A binder for a protein surface that is partly greasy and partly charged has to satisfy two demands at once. Its nonpolar side chains need nonpolar partners, and its charged or polar groups need partners that repay them for leaving water. The target here, a macro domain-containing protein from Bacillota, posed that problem to an antibody Fv. The site was built from helices and loops, with aliphatic side chains, methionines and prolines lying close to acidic and basic residues.

Every structure, contact and binding outcome described here was computed; none was measured at the bench.

Target sequence: MSNNKTQEERLDYLVEGFKADSDEYKEIQTPNSTEDKRRILRSLMNIRMPKELSSDVMKVQDEYLLERAAEKGVVNLSDIPVIRDGLSIWQGDITRLSVDVIVNAANSQMLGCFVPMHTCIDNCIHTFAGVQLRAECYRQMNELRMRL

Starting antibody, heavy and light variable domains: VH: DVQLQESGPSLVKPSQTLSLTCSVTGDSITSDYWSWIRKFPGNRLEYMGYVDYGGGAYYNPSLKSRISITRDTSKNQYYLDLNSVTTEDTATYYCANYSLKYWGQGTLVTVSA VL: DIVLTQSPATLSVTPGNSVSLSCRASQSVEILFHWYQQKSHESPRLLIKAATVLESGIPSRFSGSGSGTDFTLSINSVETEDFGMYFCQQRAGLPWTFGGGTKLEIK

Computed backbone of the complex, before any changes:
Amino acid sequence: MSNNKTQEERLDYLVEGFKADSDEYKEIQTPNSTEDKRRILRSLMNIRMPKELSSDVMKVQDEYLLERAAEKGVVNLSDIPVIRDGLSIWQGDITRLSVDVIVNAANSQMLGCFVPMHTCIDNCIHTFAGVQLRAECYRQMNELRMRL
Amino acid sequence: DVQLQESGPSLVKPSQTLSLTCSVTGDSITSDYWSWIRKFPGNRLEYMGYVDYGGGAYYNPSLKSRISITRDTSKNQYYLDLNSVTTEDTATYYCANYSLKYWGQGTLVTVSA
Amino acid sequence: DIVLTQSPATLSVTPGNSVSLSCRASQSVEILFHWYQQKSHESPRLLIKAATVLESGIPSRFSGSGSGTDFTLSINSVETEDFGMYFCQQRAGLPWTFGGGTKLEIK
Repeated sequence: MSNNKTQEERLDYLVEGFKADSDEYKEIQTPNSTEDKRRILRSLMNIRMPKELSSDVMKVQDEYLLERAAEKGVVNLSDIPVIRDGLSIWQGDITRLSVDVIVNAANSQMLGCFVPMHTCIDNCIHTFAGVQLRAECYRQMNELRMRL
Repeated sequence: DVQLQESGPSLVKPSQTLSLTCSVTGDSITSDYWSWIRKFPGNRLEYMGYVDYGGGAYYNPSLKSRISITRDTSKNQYYLDLNSVTTEDTATYYCANYSLKYWGQGTLVTVSA
Repeated sequence: DIVLTQSPATLSVTPGNSVSLSCRASQSVEILFHWYQQKSHESPRLLIKAATVLESGIPSRFSGSGSGTDFTLSINSVETEDFGMYFCQQRAGLPWTFGGGTKLEIK
């Protein structure tokens, strides 16, 4: 199913999947343009409280986001000039970097930015990692709270 | 059908803690998030915060560290505590579910010496 | 905080006429926006969710339009039970905020 889908088919599937997952928004009319569909999808993802997502929707989300990342252009470490021993300077959207670790400017809740279509790094990281990142952050923060 | 009912004192003195209870019937409080909202004289509404599925909470930054929202799943109730009140906290207080579709009747709390 | 500005503050209307209420957001809230009615001594009642979707049980004379920053609630042929306060709300950013309200009163 997911391997057979085009990016446009993935977008349509996800819009309907995230609408159906939302009690508040399941009845909205899906817009016709690709750009408006992308805005609705990102908004629904951004405002979604931490909870499990069906494995079918999650699989399509991951494939969709991987191709979205490729569309933005992946920047490899070898593409960035080294200033000195292991240190480089690069200016851009860090969600494009092919690196092992990035630093997020998170708040103390660790649940990401919920503002739809927000351009802050916290929103961008959660948007392009998928809704499972927020769910995992919530689980870990709950575990820490229980130990304290 | 989900029904919510606020209870608590109608008069609180300045510097004391305002404590309210919301009793929920028709649904388990573990199946939704639950909110507190207040309406000031002059018709200004303020979202105060919520308690989540796991008993964690969100609080409006305007209330800083004065607010606490908790729950008791065995009683199917959740609670509002607002510390160090002033006359500016005089309002009608409502409990509601997360989506603000189901509301309690509201209870007027007056803060006065 | 996202500020919602409602206008007018008071709207006087003769029953049978139609009215429109405005709400403007300080930044885009997309369609994450609701309308509520509150009559004297009652709790707020959800009228319109997601800017345009009529809540179950709400008369069809109510409708909503808009997206982004500019939103309109319309009441076609106002009835006497429609008088009261109307509030807009955004659900795009915590804390969720309400507009200052529009009082709909008999002319």

Residues were numbered sequentially along each chain, not by an antibody scheme. In the starting model, heavy Tyr33, Tyr50 and Tyr98 lay against target Met49, while heavy Asp52 hydrogen-bonded to target Tyr138. The light chain supplied most of the charge pairing: Glu30 with target Arg39, Lys49 with target Glu27, and Arg91 with target Glu24. Light Ile31 and Leu32 covered nonpolar target residues between them. This was the first parent sequence, the reference for each variant until a better one replaced it.

The first variant combined heavy G54E/S99R with light H34L. It scored far below the parent sequence, which was kept. In the parent, heavy Gly54, in CDR-H2, only grazed target Tyr138; heavy Ser99, in CDR-H3, rested against target Glu24; and light His34, in CDR-L1, hydrogen-bonded to Glu24 and lay against Tyr25. The variant's modelled complex was too uncertain for new contacts to be read. One plausible cost was the H34L change, since leucine cannot hydrogen-bond to Glu24 through its side chain, but the three changes were not separated.

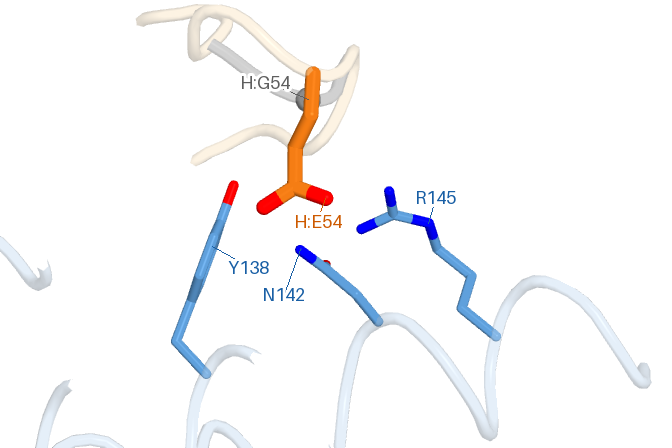
Heavy G54E, with the old side chain in gray, the new one in orange and target residues Tyr138, Asn142 and Arg145 in blue, the variant laid onto the earlier design's pose. Here and below, any dashes link polar atoms that lie close in one sampled model; the discussion ignores those that don't recur across predictions.

Next came heavy Y98M/S99K with light K49H. Computed binding went down sharply, and the parent sequence stood. Heavy Tyr98, in CDR-H3, had packed against target Met49, and light Lys49, a framework residue, had formed a salt bridge with target Glu27. No dependable arrangement emerged for the replacements. Histidine is less reliably charged than lysine, which may have weakened the pairing with Glu27. Lysine at heavy 99 brought a positive charge toward Glu24, yet this was not enough to rescue the combination.

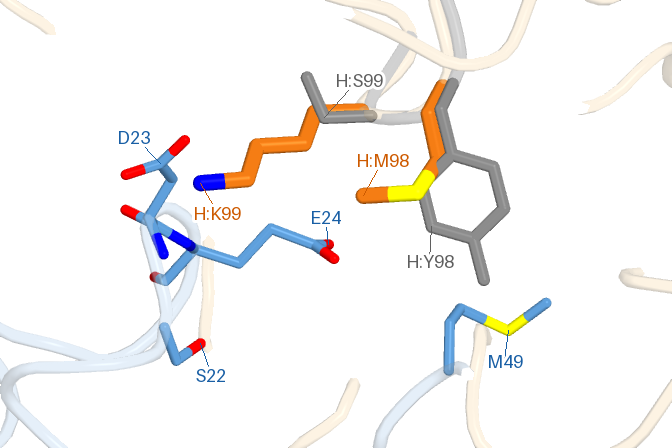
Heavy Y98M/S99K, laid onto the earlier design's pose, with target residues Ser22, Asp23, Glu24 and Met49.

Heavy G55I was then joined to light R91S/G93K. This variant was expected to be a much weaker binder, so nothing was carried forward. Heavy Gly55, in CDR-H2, had no steady contact with the target, and light Gly93, in CDR-L3, merely brushed Val115. Light Arg91, also in CDR-L3, had a clearer role: a salt bridge with target Glu24. Serine carries no charge to replace it, a likely but unisolated contributor to the loss. The variant's own contacts could not be trusted.

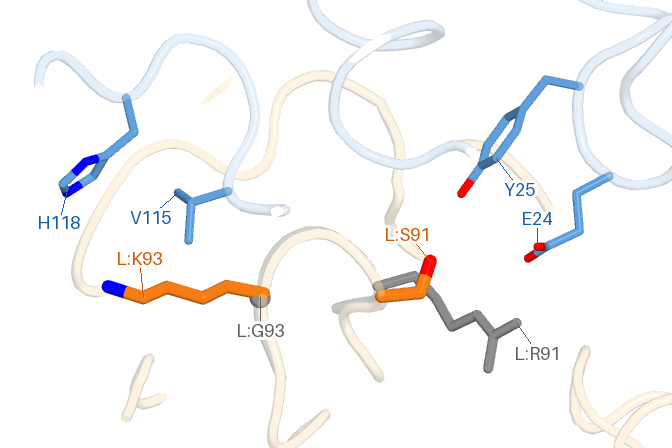
Light R91S/G93K, laid onto the earlier design's pose, with target residues Glu24, Tyr25, Val115 and His118.

Heavy Y33W was paired with light E30D. The pair was predicted to weaken binding, and the parent sequence was retained. Heavy Tyr33, in CDR-H1, had packed on target Met49. Light Glu30, in CDR-L1, had bridged to target Arg39 while lying against Pro116 and Met117. Aspartate preserves the negative charge on a shorter side chain, so reduced reach was a possible cost. With no reliable placement for either new residue, the pair could not be untangled.

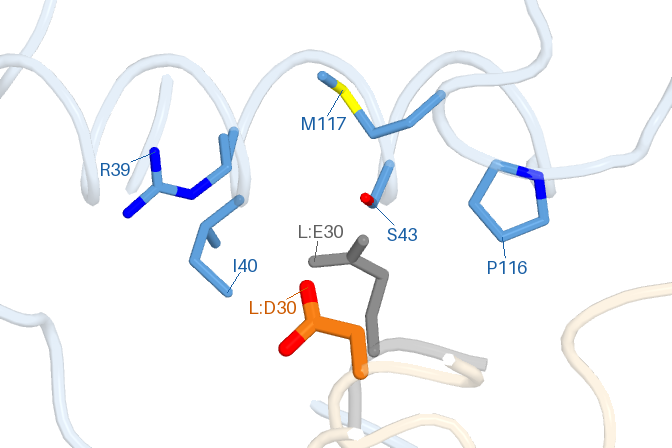
Light E30D, with target residues Arg39, Ile40, Ser43, Pro116 and Met117.

Another variant carried heavy Y50F/Y98L and light H34Y. It was predicted to be severely harmful, leaving the parent sequence in place. Heavy Tyr50, in CDR-H2, and Tyr98 had both packed on target Met49, and light His34 had hydrogen-bonded to Glu24. The first two changes kept nonpolar bulk but removed both tyrosine hydroxyls, which may have mattered at a partly polar interface. The contacts of the new side chains remained unresolved, and no single change could be blamed.

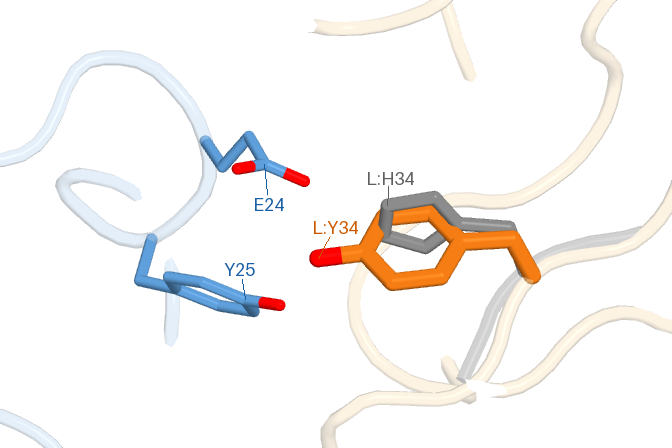
Light H34Y, laid onto the earlier design's pose, with target residues Glu24 and Tyr25.

Three light-chain changes followed together: I31W/H34K/P95A. Computed binding went up, and all three entered the new parent sequence. Ile31, in CDR-L1, had packed on target Ile28 and Ile40; Trp31 instead covered Tyr25, Ile28, Ser43, Leu44 and Ile47. Lys34 replaced histidine's hydrogen bond to Glu24 with a salt bridge. Residue 95, in CDR-L3, had no steady target contact before or after. The salt bridges of light Lys49 with Glu27 and light Arg91 with Glu24 disappeared, so the gain was not a simple sum of added contacts. Tryptophan's large aromatic surface suited this nonpolar patch and may have outweighed those losses.

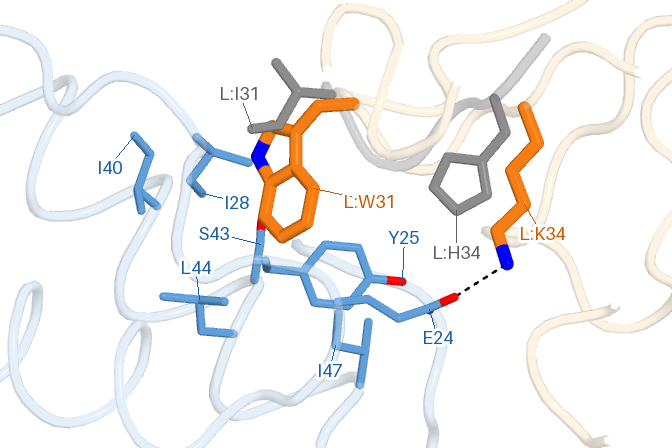
Light I31W/H34K, with target residues Glu24, Tyr25, Ile28, Ile40, Ser43, Leu44 and Ile47.

On that background, heavy D52E/Y53S was tested with light E30D. The variant scored below the parent sequence and was set aside. Heavy Asp52, in CDR-H2, had hydrogen-bonded to and packed on target Tyr138; Glu52 only skimmed Gln109, Leu111 and Tyr138. Its neighbor Ser53 gained a hydrogen bond to Tyr138, where Tyr53 had made slight contact. Light Asp30 kept the salt bridge with Arg39 but lost the packing on Pro116. The longer acidic side chain at heavy 52 seemed a poorer fit, though its share of the loss was not isolated.

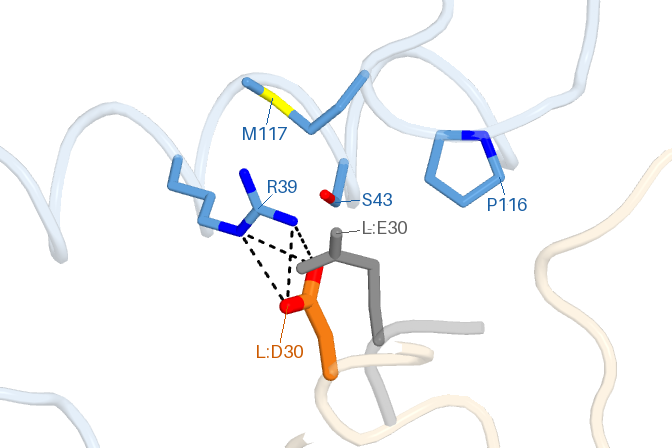
Light E30D, with target residues Arg39, Ser43, Pro116 and Met117.

Heavy Y33W returned, this time with heavy S99L. The pair was expected to be a stronger binder and became the parent sequence. Trp33 spread from Met49 alone onto Met49, Pro50, Leu111, Phe114 and Tyr138, and hydrogen-bonded to Tyr138. Leu99 packed on Asp23 and Glu24, where serine had touched only Glu24. Heavy Tyr50 gained a hydrogen bond to Gln109, and heavy Asp52 exchanged its hydrogen bond with Tyr138 for one with Gln109. Heavy Gly54 lost a backbone hydrogen bond to Tyr138, and light Glu30 lost its packing on Pro116. Tryptophan's broad surface offered a reasonable explanation, but Leu99 arrived with it.

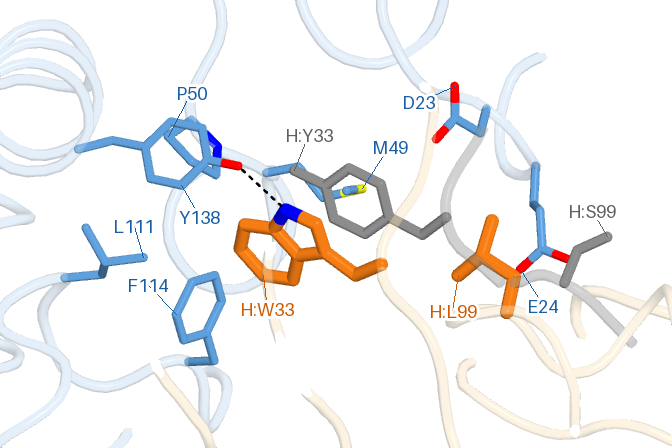
Heavy Y33W/S99L, with target residues Asp23, Glu24, Met49, Pro50, Leu111, Phe114 and Tyr138.

The next set was heavy Y53S with light E30D/A92W. It was predicted to strengthen binding, and all three changes were carried forward. Ser53 retained a backbone hydrogen bond to target Tyr138 and added one from its side chain, while giving up tyrosine's packing on Asn142 and Met146. Light Glu30 had been hydrogen-bonded to Ser43 in this parent; Asp30 formed a salt bridge with Arg39. In CDR-L3, Ala92 had scarcely met Val115 and Pro116, whereas Trp92 packed on Pro116 and Met117. That added aromatic surface may have helped, although the three contributions remained mixed.

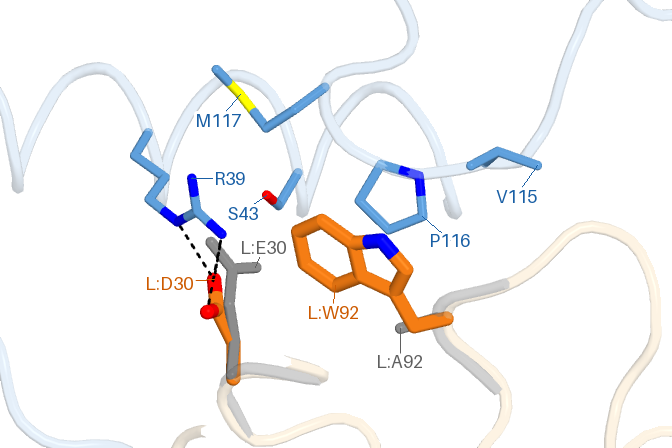
Light A92W/E30D, with target residues Arg39, Ser43, Val115, Pro116 and Met117.

Heavy D52F/G55L was combined with light V53T. The result was predicted to be harmful, and the parent sequence was unchanged. Phe52 packed on target Gln109, Leu111 and Tyr138 and made a backbone hydrogen bond to Tyr138, but Asp52's hydrogen bond to Gln109 was gone. So were heavy Tyr50's hydrogen bond and packing at Gln109. Leu55 made only marginal contact with Gln109 and Arg145, and light Thr53, in CDR-L2, had a looser hold on Glu27 than valine. More nonpolar surface at heavy 52 apparently did not compensate for the lost polar pairing.

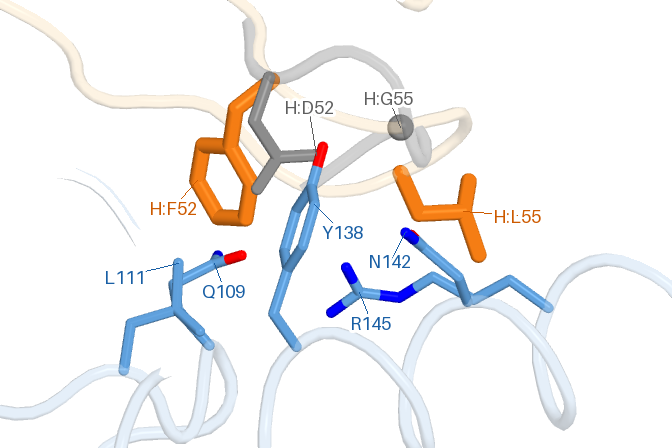
Heavy D52F/G55L, with target residues Gln109, Leu111, Tyr138, Asn142 and Arg145.

A variant with heavy Y58W/L99P and light W92M scored far below the parent sequence and was not adopted. Trp58, in CDR-H2, packed on target Gln109, which Tyr58 had only skimmed. Pro99, however, made little contact with Glu24, and Met92 held Pro116 but not Met117. Heavy Tyr50 lost its packing on Gln109, and heavy Asp52 lost its hydrogen bond there. Light Arg91 gained a hydrogen bond to Tyr25, and light Leu94 moved its packing from Val115 to Phe114. Less aromatic surface at light 92 may have contributed, but the combination left that unproven.

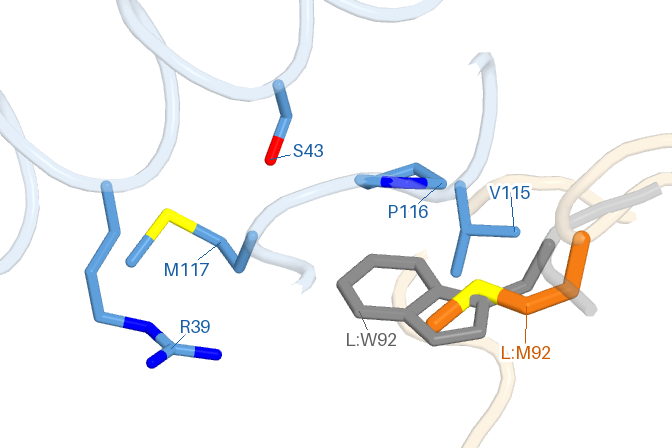
Light W92M, with target residues Arg39, Ser43, Val115, Pro116 and Met117.

Heavy Y98D was tried with light D30G/W31F. Computed binding fell heavily, and the parent sequence remained. Before the changes, heavy Tyr98 packed on Met49, light Asp30 bridged to Arg39, and light Trp31 covered Tyr25, Ile28, Ile40, Ser43, Leu44 and Ile47. The modelled variant gave no trustworthy replacement contacts. Glycine could not supply the charge that had faced Arg39, and aspartate was a poor chemical match for Met49; either could have contributed.

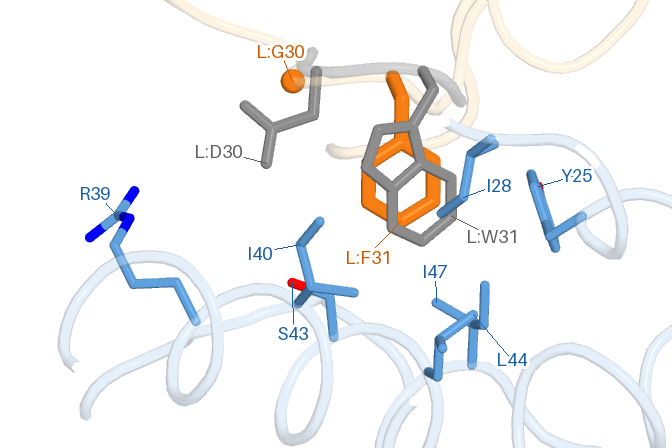
Light W31F/D30G, with target residues Tyr25, Ile28, Arg39, Ile40, Ser43, Leu44 and Ile47.

With heavy S53V and light R91L/L94I, predicted binding was essentially unchanged. The set looked harmless but offered no gain, so the parent sequence was kept. Val53 preserved the backbone hydrogen bond to target Tyr138 and lost the side-chain one. Leu91 gave up arginine's packing on Ile47, Ile94 touched Val115 more lightly than leucine, and light Ala50 lost its packing on Tyr25. The contacts did not explain why these losses cost so little. Arg91 no longer bridged to Glu24 in this parent, which may have made it easier to replace.

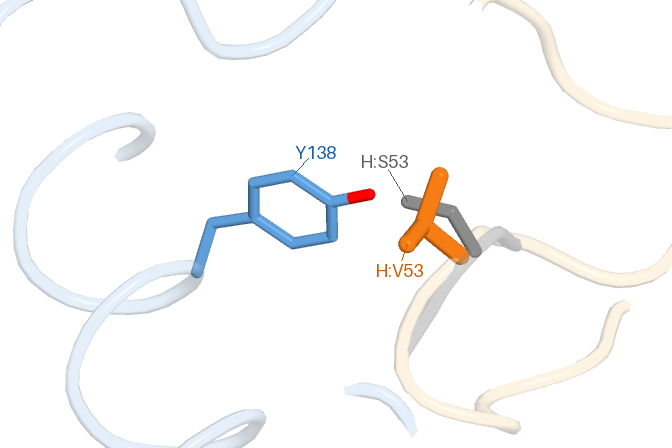
Heavy S53V, with target residue Tyr138.

Heavy G55L/L99V was combined with light S28D. The variant was expected to be a weaker binder, and none of it was kept. Leu55 now packed on target Arg145, which glycine had barely reached, and Val99 still packed on Glu24. Light Asp28, in CDR-L1, stayed at the margin of Arg39, as serine had. Light Lys49 lost its packing on Glu24. Valine's smaller side chain may have filled the space at heavy 99 less well, but these contacts did not clearly account for the drop.

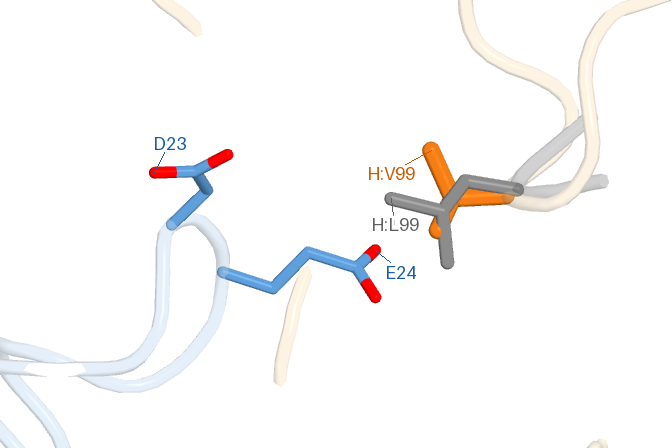
Heavy L99V, with target residues Asp23 and Glu24.

Heavy G54F was joined to light L32G. The pair was predicted to weaken binding greatly, and the parent sequence stayed as it was. Phe54 gained packing on target Tyr138 and Asn142, where glycine had made only fleeting contact. On the light chain, Leu32, in CDR-L1, had packed on Tyr25, Ile47 and Pro116; Gly32 kept only a trace of contact with Tyr25. Light Trp92 also lost its packing on Met117. Removing leucine's nonpolar side chain probably cost more than the new phenylalanine returned, though neither change was tested alone.

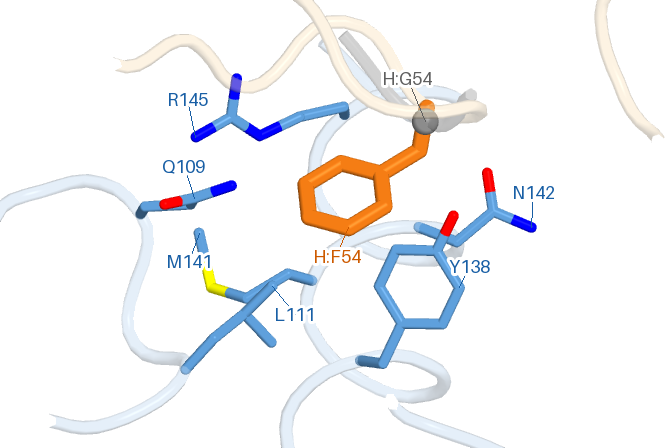
Heavy G54F, with target residues Gln109, Leu111, Tyr138, Met141, Asn142 and Arg145.

The best design was therefore the parent sequence that came out of the heavy Y53S and light E30D/A92W variant. It was predicted to bind far more strongly than the starting antibody, and its modelled interface was confident. Relative to the start it carried heavy Y33W/Y53S/S99L and light E30D/I31W/H34K/A92W/P95A.

Best design, heavy and light variable domains: VH: DVQLQESGPSLVKPSQTLSLTCSVTGDSITSDWWSWIRKFPGNRLEYMGYVDSGGGAYYNPSLKSRISITRDTSKNQYYLDLNSVTTEDTATYYCANYLLKYWGQGTLVTVSA VL: DIVLTQSPATLSVTPGNSVSLSCRASQSVDWLFKWYQQKSHESPRLLIKAATVLESGIPSRFSGSGSGTDFTLSINSVETEDFGMYFCQQRWGLAWTFGGGTKLEIK

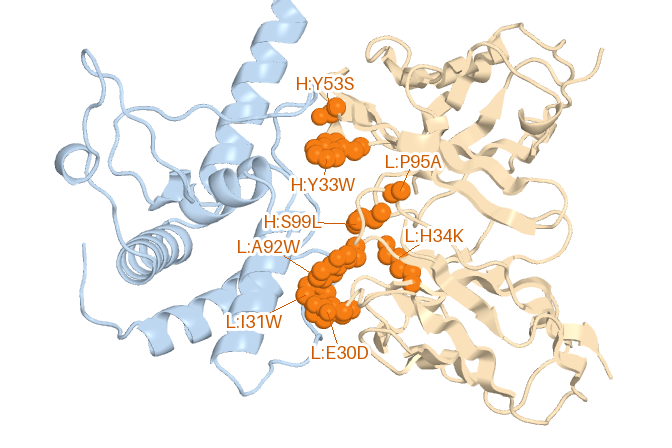
The whole final complex, with the target in pale blue, the binder in pale orange and the side chains that differ from the start as orange spheres.

Overall, the predictions favored broad aromatic side chains over the target's nonpolar patches, with charged and polar groups kept where they had a partner. Light Trp31 served the patch around Ile28, Leu44 and Ile47, heavy Trp33 the one around Met49, Pro50, Leu111 and Phe114, and light Trp92 the Pro116 and Met117 edge. Each arrived with other changes, and heavy Y33W had also appeared in a weaker pair, so its value may depend on its surroundings. Light Leu32 was worth keeping as a nonpolar contact, and heavy Tyr98 as an aromatic one: methionine, leucine and aspartate there all occurred in much weaker variants.

Near target Glu24, the predictions favored a positive charge at light 34, where lysine did well and leucine and tyrosine appeared only in poor combinations. Positive charge was not a general remedy, since arginine and lysine at heavy 99 fared badly in company; leucine was the residue retained there. Light 30 called for an acid facing Arg39, with aspartate kept despite two earlier weaker combinations. Heavy Asp52 and Tyr50 were best left to their polar contacts around Gln109 and Tyr138. Heavy 53 was more tolerant, accepting serine and, within a neutral set, valine.

The changes to avoid were those that gave up a charge or a nonpolar contact without replacing its function, and bulky replacements at heavy Gly54 and Gly55, which never appeared in an improved variant. Because nearly all of these changes were tested in groups, each is best treated as a predicted preference to be tested singly.